# Side-chain changes in a nanobody against a bacterial monooxygenase

The target was a bacterial antibiotic biosynthesis monooxygenase.

Target sequence: MQALVVEFLIHAPHVSAFEAAIIDNARASREREPGCRQFDVCRDPAAPRRFFLYELYDDEPAVQAHLQSAHFLQMNALTAGWVEKKTVWRYVRVAPG

Starting nanobody, numbered sequentially along the chain: EVQLVESGGGLVQPGRSLTLSCAASGFTSNFLLEGWYRQAPGKQRELVAAIVNGGTLYADSVKGRFTISRDNAKNSIYLQMNSLRPEDTALYYCARLILGGGFILEVVWGQGTQVTVSS

The two are predicted to dock like this:
């Protein structure tokens, strides 16, 4: 399985709106993408502008389907100006197998 | 080299119209989204209008007044702005979302064109 770890730093005035948008994207990903197995949205309690995402996909084609999905692209269109920094790491989940 | 160049901004009176243009150079057809954003003083860039595969998106504040369109032959997008209000005063940017590096989508921004709506 392919794991994506995403960290966002969001400009302070837009934290609440961003949270709503990323939760909608997470829900749409789990409901509409057969290859999306998990999509966690976490906030840093010590740094309210920081978000941590853990996303799990069946394989590389499932990751590509996510990146080209209407709900993901719509979320990106809405939020692009609110993001101060985005970092993405990719892993292979080795356990649980 | 990938570049976006906006034009058509200026000073206009409330209720008037402007058309913004954005020409792209160095791009292939490998973009997933293109659109217009605006930044008012002291604020972040906000979505105005976007063309995504399968449709268009508009901010609620501009619906019915602004129209985004594309001319594929000129590799350009436009923003027709009607019934302009003082609240529309901002630096307007065009943007494209491209797939870079294989797992990171990247936003390419233009330099911006100023629109000022004032009596």
């Amino acid at each position: 399985m392919q794991a994506l770890v995403v960290e966002f730093l969001i400009h302070a005035p837009h934290v609440s709106a961003f949270e709503a948008a990323i939760i909608d994207n997470a829900r749409a990903s789990r409901e509409r993408e057969p290859g999306c197995r998990q999509f966690d949205v976490c906030r840093d309690p010590a740094a309210p502008r920081r978000f941590f995402l853990y996303e799990l996909y069946d394989d590389e084609p499932a990751v590509q389907a996510h990146l080209q999905s209407a709900h993901f692209l719509q979320m990106n269109a809405l939020t692009a100006g609110w993001v101060e920094k985005k970092t993405v790491w990719r892993y292979v989940r080795v356990a649980p197998g | 080299e990938v570049q976006l160049v906006e034009s058509g901004g200026g000073l206009v009176q409330p209720g008037r119209s402007l058309t913004l243009s954005c020409a792209a150079s160095g791009f292939t057809s490998n973009f997933l989204l293109e659109g217009w954003y605006r930044q008012a003083p002291g604020k972040q860039r906000e979505l105005v209008a976007a063309i995504v595969n399968g449709g268009t998106l508009y901010a609620d504040s501009v619906k019915g007044r602004f129209t985004i369109s594309r001319d594929n032959a000129k590799n350009s997008i436009y923003l027709q702005m009607n019934s302009l209000r003082p609240e529309d005063t901002a630096l307007y940017y065009c943007a494209r979302l491209i797939l870079g590096g294989g797992f990171i989508l990247e936003v390419v921004w233009g330099q911006g064109t100023q629109v000022t709506v004032s009596s």

Every structure and outcome here was computed, with a prediction model's assessment of the interface taking the place of a laboratory measurement.

## 1. N53K

Asn53, in the binder's CDR2 loop, had no stable contact with the target. With lysine in its place, the mutant scored above the starting design and became the best design so far.

Lys53 formed a hydrogen bond to the backbone of target Gln68. Lysine is longer and more flexible than asparagine, and the extra reach probably let it engage this part of the surface.

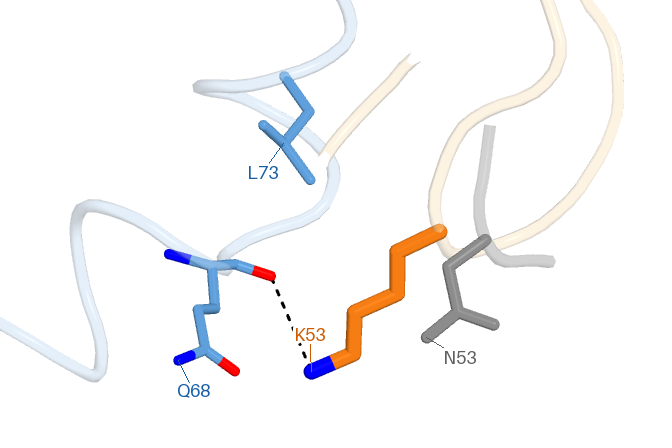
N53K beside target Gln68 and Leu73, with the old side chain in gray, the new one in orange and target residues in blue. Throughout, dashed lines are the polar contacts of just the one model drawn; only those that persist from model to model count as bonds in the text.

## 2. F103N

Binder Phe103, in CDR3, lay against target Glu60 and Leu67. Changing it to asparagine made no appreciable difference to the prediction, and phenylalanine stayed.

Asn103 traded that packing for a hydrogen bond to Glu60. Elsewhere, binder Trp109 gained contact with target Gly81, while binder Lys53 lost its bond to target Gln68. These gains and losses may have roughly cancelled.

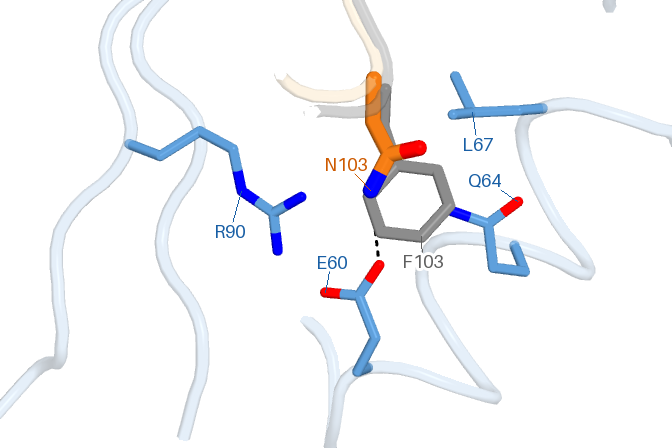
F103N with target Glu60, Gln64, Leu67 and Arg90.

## 3. L57Y

Leu57 in the binder's CDR2 rested on target Gln74 and was replaced by tyrosine. This mutant scored far below the best design so far and was dropped.

Tyr57 still touched Gln74, but the hydrogen bond from binder Lys53 to target Gln68 disappeared. The larger, more rigid ring may have shifted how CDR2 sat on the target, although the contacts alone did not account for so large a fall.

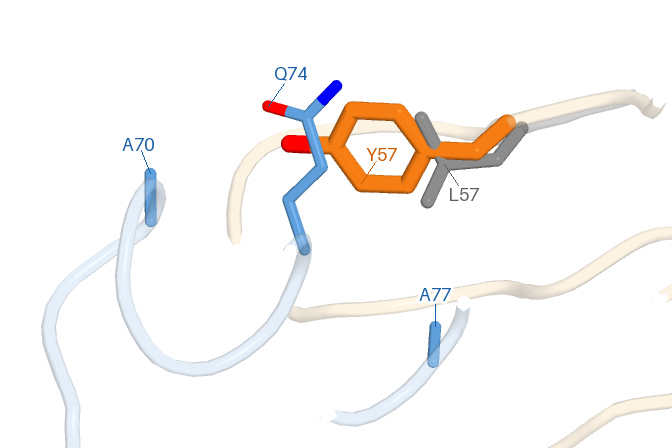
L57Y with target Ala70, Gln74 and Ala77.

## 4. F103E

Glutamate was next to replace binder Phe103, whose ring touched target Glu60 and Leu67. The result was about level with the best design so far, so the change was not kept.

Glu103 formed a salt bridge with target Arg90 but also sat close to the negatively charged Glu60. Attraction and repulsion plausibly offset each other, since a new charge feels all of its neighbors.

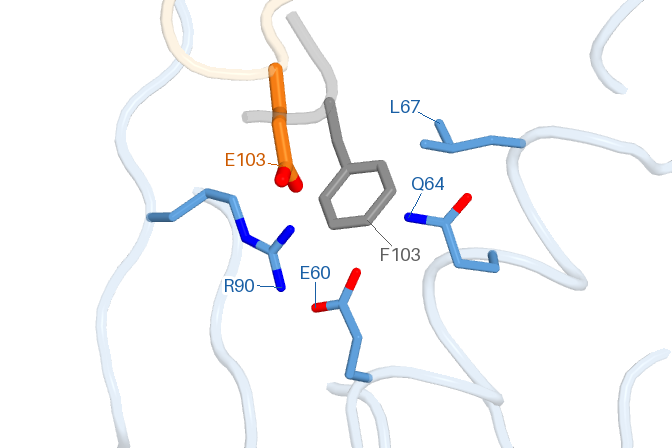
F103E among target Glu60, Gln64, Leu67 and Arg90.

## 5. G100R

Gly100, a CDR3 residue with no consistent target contact, became arginine. The change was expected to help, and it was carried forward alongside N53K.

Arg100 found no lasting partner on the target either. The backbone of binder Gly102 gained a hydrogen bond to target Gln64, while binder Lys53 lost its bond to target Gln68. Replacing glycine narrows the shapes a loop can adopt, so the benefit may have come indirectly through the conformation of CDR3.

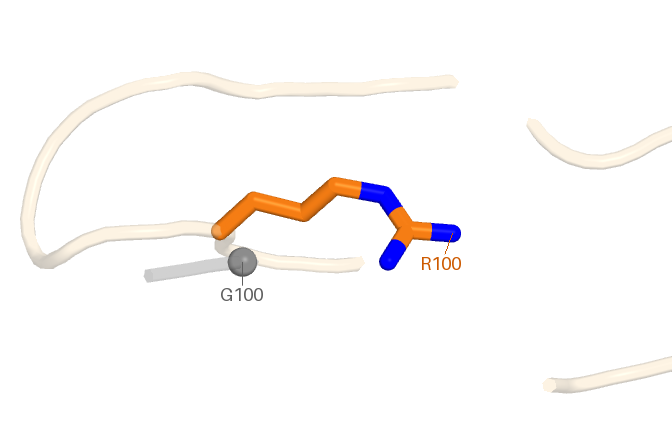
G100R, with no target residue near enough to be drawn.

## 6. K53D

Binder Lys53 now only grazed target Gln68, Ala70 and Leu73. Aspartate at this position was expected to hurt, and lysine was retained.

Asp53 held no stable target contact, and binder Leu33 lost its packing against target Asn76. A short, negative side chain probably could not reach this surface, nor could it donate a hydrogen bond to a backbone carbonyl as lysine can.

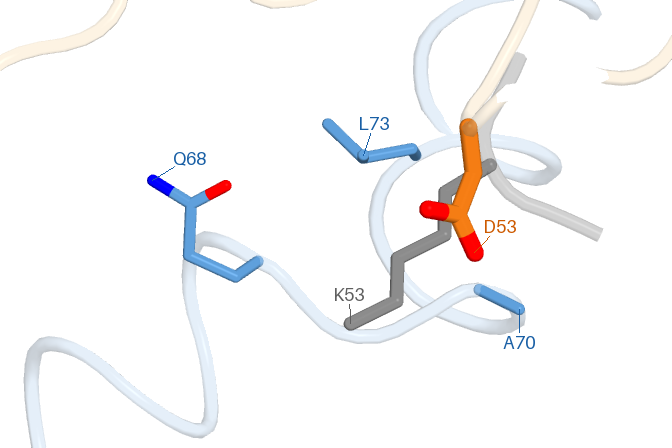
K53D near target Gln68, Ala70 and Leu73.

## 7. K53V

The same binder lysine, in light contact with target Gln68, Ala70 and Leu73, was changed to valine. The two versions scored about equally, and Lys53 remained.

Val53 settled against Leu73. A small hydrophobic contact apparently made up for what lysine had offered, which suggested that a positive charge was not essential here.

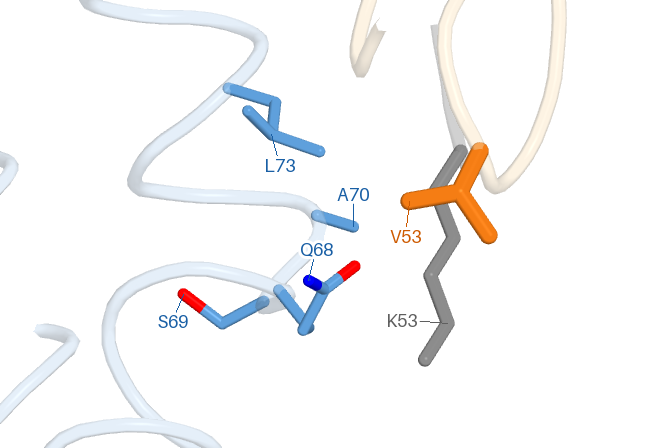
K53V with target Gln68, Ser69, Ala70 and Leu73.

## 8. G102L

Gly102 in the binder's CDR3 was hydrogen-bonded through its backbone to target Gln64. Substituting leucine left the prediction essentially unchanged, and the change was set aside.

Leu102 made the same bond. A main-chain interaction can survive a new side chain as long as the loop accommodates it, and this leucine added no target contact of its own.

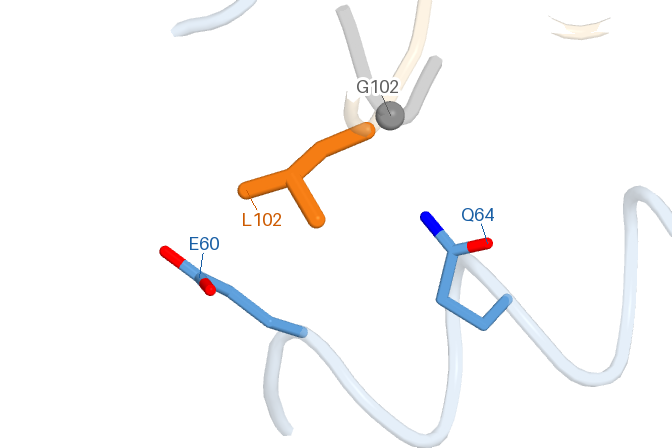
G102L beside target Glu60 and Gln64.

## 9. K53F

Phenylalanine took the place of binder Lys53, which brushed target Gln68, Ala70 and Leu73. The mutant scored below the best design so far and went no further.

Phe53 lay against target Gln68, Ser69 and Ala70, so more packing did not mean a better design. The ring may have covered polar groups without offering them a hydrogen bond, whereas the smaller valine had met the nonpolar Leu73.

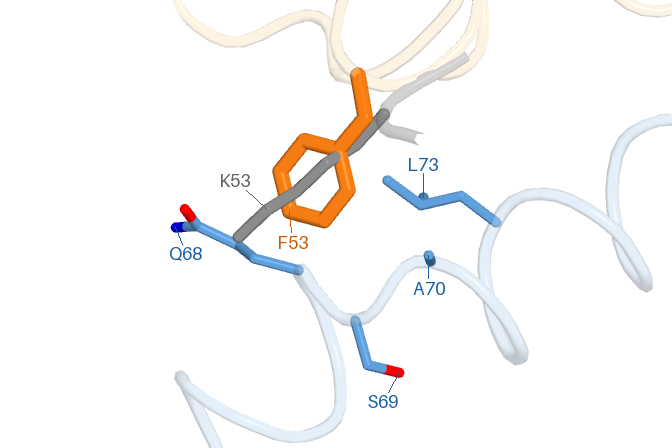
K53F alongside target Gln68, Ser69, Ala70 and Leu73.

## 10. A50H

Ala50 in the binder's CDR2, which made only slight contact with target Ala77, was changed to histidine. This was expected to hurt severely, so alanine stayed.

His50 pressed against Ala77, but two other contacts were lost: binder Leu33 with target Asn76, and binder Val52 with target Leu73. There was probably too little room for a ring, which may have wedged neighboring binder residues away from the target helix.

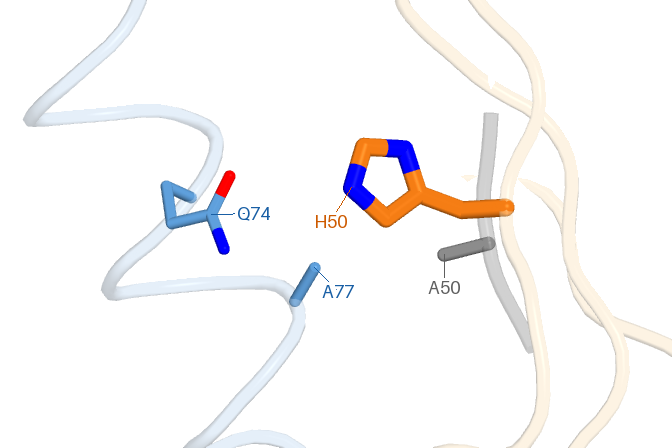
A50H with target Gln74 and Ala77.

## 11. E106K

Binder Glu106, in CDR3, had no persistent contact with the target. Reversing its charge with lysine gave a mutant that scored far below the best design so far, and it was discarded.

Lys106 made no stable target contact either, so the contacts did not explain the result. Glutamate may have supported the shape of the loop or the binder's balance of charge.

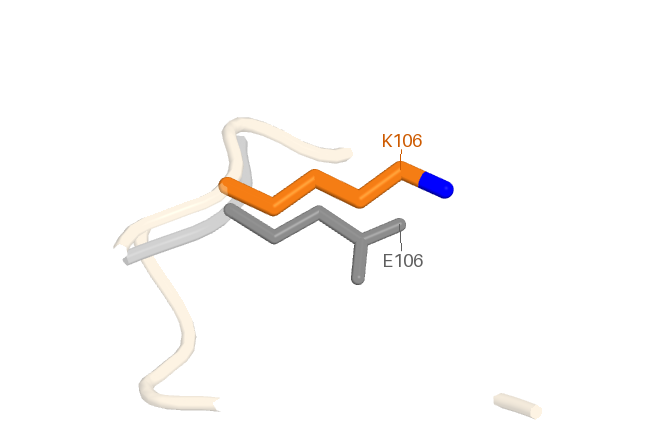
E106K, with no target residue close enough to appear.

## 12. G54F

Gly54 in the binder's CDR2 lacked a steady partner on the target and was replaced by phenylalanine. The predicted effect was neutral, and glycine was kept.

Phe54 reached target Ser69, Ala70 and Leu73, and binder Lys53 gained packing against target Gln68. However, binder Leu33 lost contact with target Asn76. The added packing may only have compensated for that loss or for giving up glycine's flexibility.

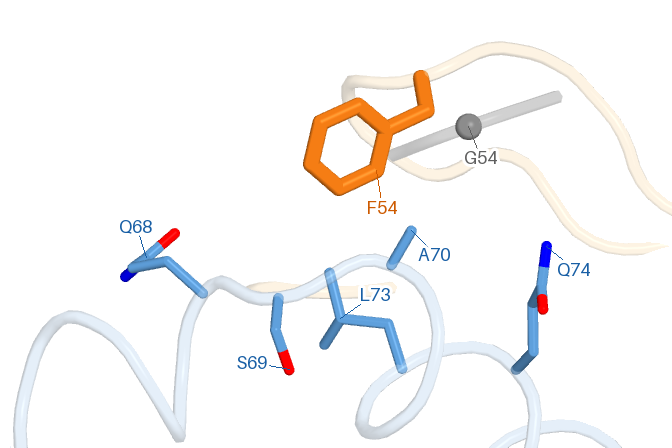
G54F with target Gln68, Ser69, Ala70, Leu73 and Gln74.

## 13. L97V

Binder Leu97, in CDR3, leaned on target Asn76. Shortening it to valine neither helped nor hurt appreciably in the prediction, and Leu97 remained.

Val97 no longer held a target contact, while binder Leu33 gained one with target Leu73. Either the original contact contributed little or the new one replaced it.

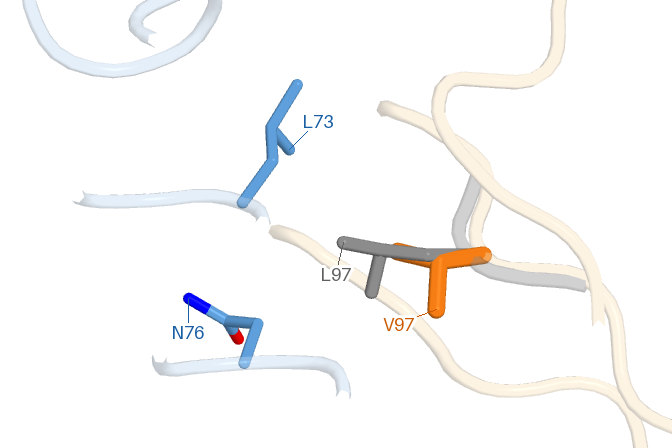
L97V near target Leu73 and Asn76.

## 14. F103Y

In the best design so far, binder Phe103 now lay against target Val88 and Arg90. A tyrosine mutant scored about the same and was not adopted.

Tyr103 kept both contacts, and its hydroxyl brought no evident benefit. Together with the asparagine and glutamate mutants, this suggested a tolerant position with several comparable ways to meet the target.

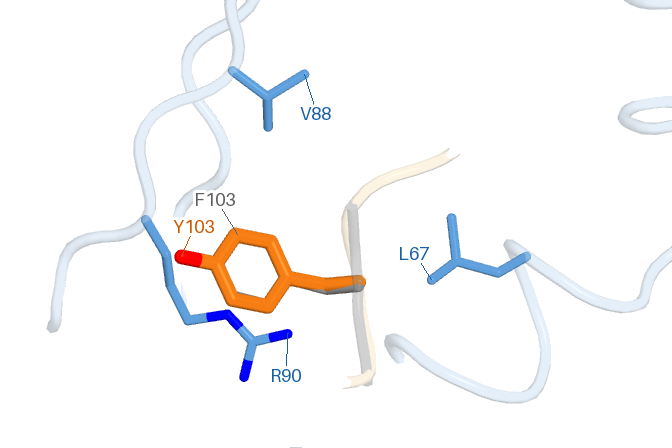
F103Y with target Leu67, Val88 and Arg90.

## 15. G54L

Binder Gly54, still without a stable target contact, was changed to leucine. The mutant scored below the best design so far, so glycine stayed.

Leu54 gained no lasting contact, and binder Leu33 again lost its hold on target Asn76. Leucine seemingly paid the same price as phenylalanine at this position without the compensating packing.

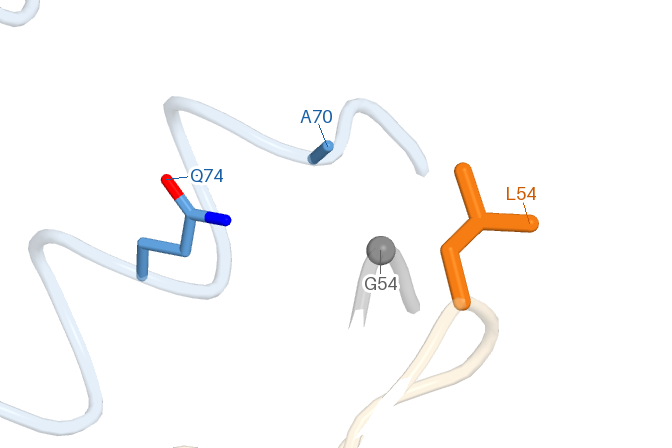
G54L near target Ala70 and Gln74.

## 16. L33W

Leu33 in the binder's CDR1 touched target Asn76 and Ala77. Enlarging it to tryptophan was expected to help, and this mutant became the best design so far.

Trp33 spread across target Leu73, Asn76, Ala77 and Ala80 and formed a hydrogen bond to Asn76. Residues three or four apart share a face of a helix, and the small alanines on this face probably left room for the broad indole ring.

Nearby, binder Val52 gained contact with target Gln74, and binder Lys53 touched target Ala70 and regained its bond to the Gln68 backbone. Binder Leu47 lost contact with target Ala77.

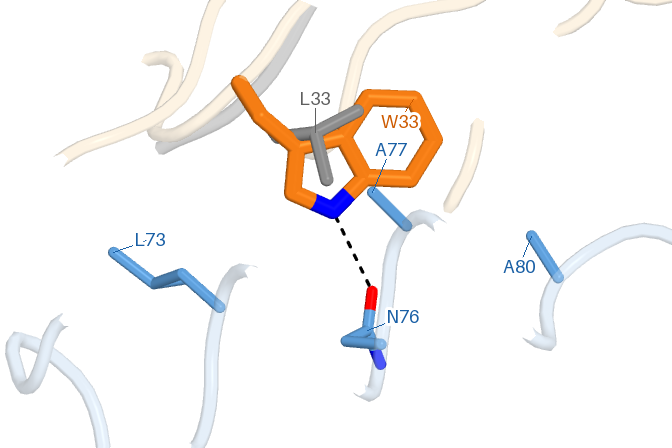
L33W with target Leu73, Asn76, Ala77 and Ala80.

## 17. V52P

Val52 in the binder's CDR2 sat against target Leu73 and Gln74. With proline there, the mutant roughly matched the best design so far, and valine was retained.

Pro52 preserved both contacts, and the backbone of binder Gly54 gained a hydrogen bond to Gln74. Both side chains are compact and nonpolar and apparently filled the space similarly, while the extra bond brought no clear advantage.

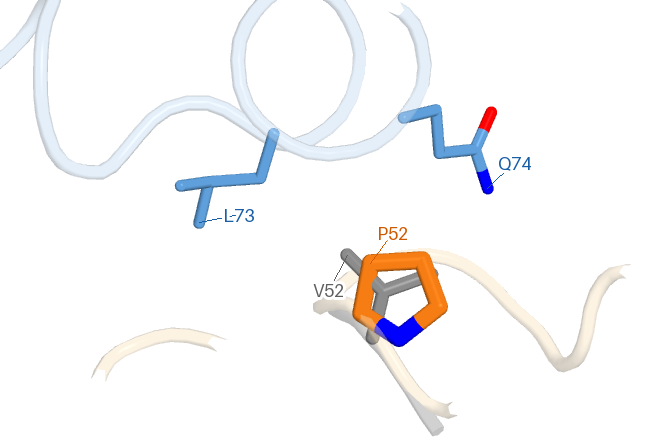
V52P beside target Leu73 and Gln74.

## The overall best design

The best design carried L33W/N53K/G100R. It scored far above the starting nanobody, and its interface was predicted with confidence.

Final sequence: EVQLVESGGGLVQPGRSLTLSCAASGFTSNFLWEGWYRQAPGKQRELVAAIVKGGTLYADSVKGRFTISRDNAKNSIYLQMNSLRPEDTALYYCARLILRGGFILEVVWGQGTQVTVSS

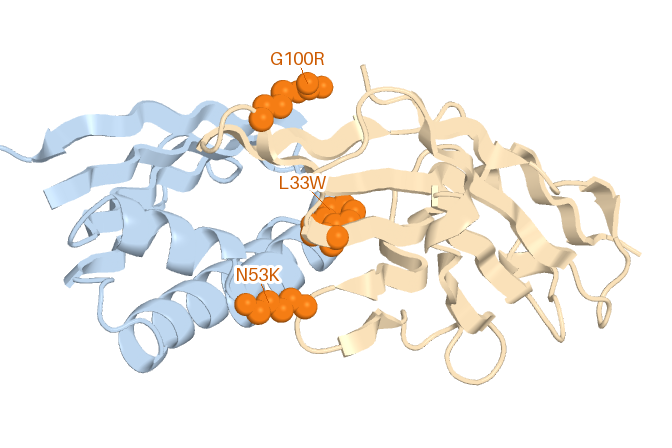
The whole final complex, with the target in pale blue, the binder in pale orange and side chains that differ from the start as orange spheres.

## What the predictions favored

The modelled interface centered on the target's helical surface from Phe72 to Ala80, covered mainly by nonpolar and aromatic binder residues: Leu32, Trp33, Tyr37, Leu47, Val52, Leu57, Leu97, Leu105 and Trp109. Hydrogen bonds supplemented this packing, including those from binder Trp33 to target Asn76, binder Tyr37 to the backbone of target Ala77, and binder Lys53 to the backbone of target Gln68.

On the binder, the predictions favored a broad aromatic able to donate a hydrogen bond at 33, a small residue at 50 and leucine over tyrosine at 57. Lysine or valine suited 53, and a compact nonpolar side chain suited 52. Arginine at 100 and glutamate at 106 were preferred despite having no stable target contact. Positions 97, 102 and 103 tolerated the changes tried.

They weighed most heavily against histidine at 50, tyrosine at 57 and lysine at 106, and also against aspartate or phenylalanine at 53 and leucine at 54. Among the changes that touched the target, a new ring was favored only at 33, where it lay along the helix face and supplied a hydrogen bond as well.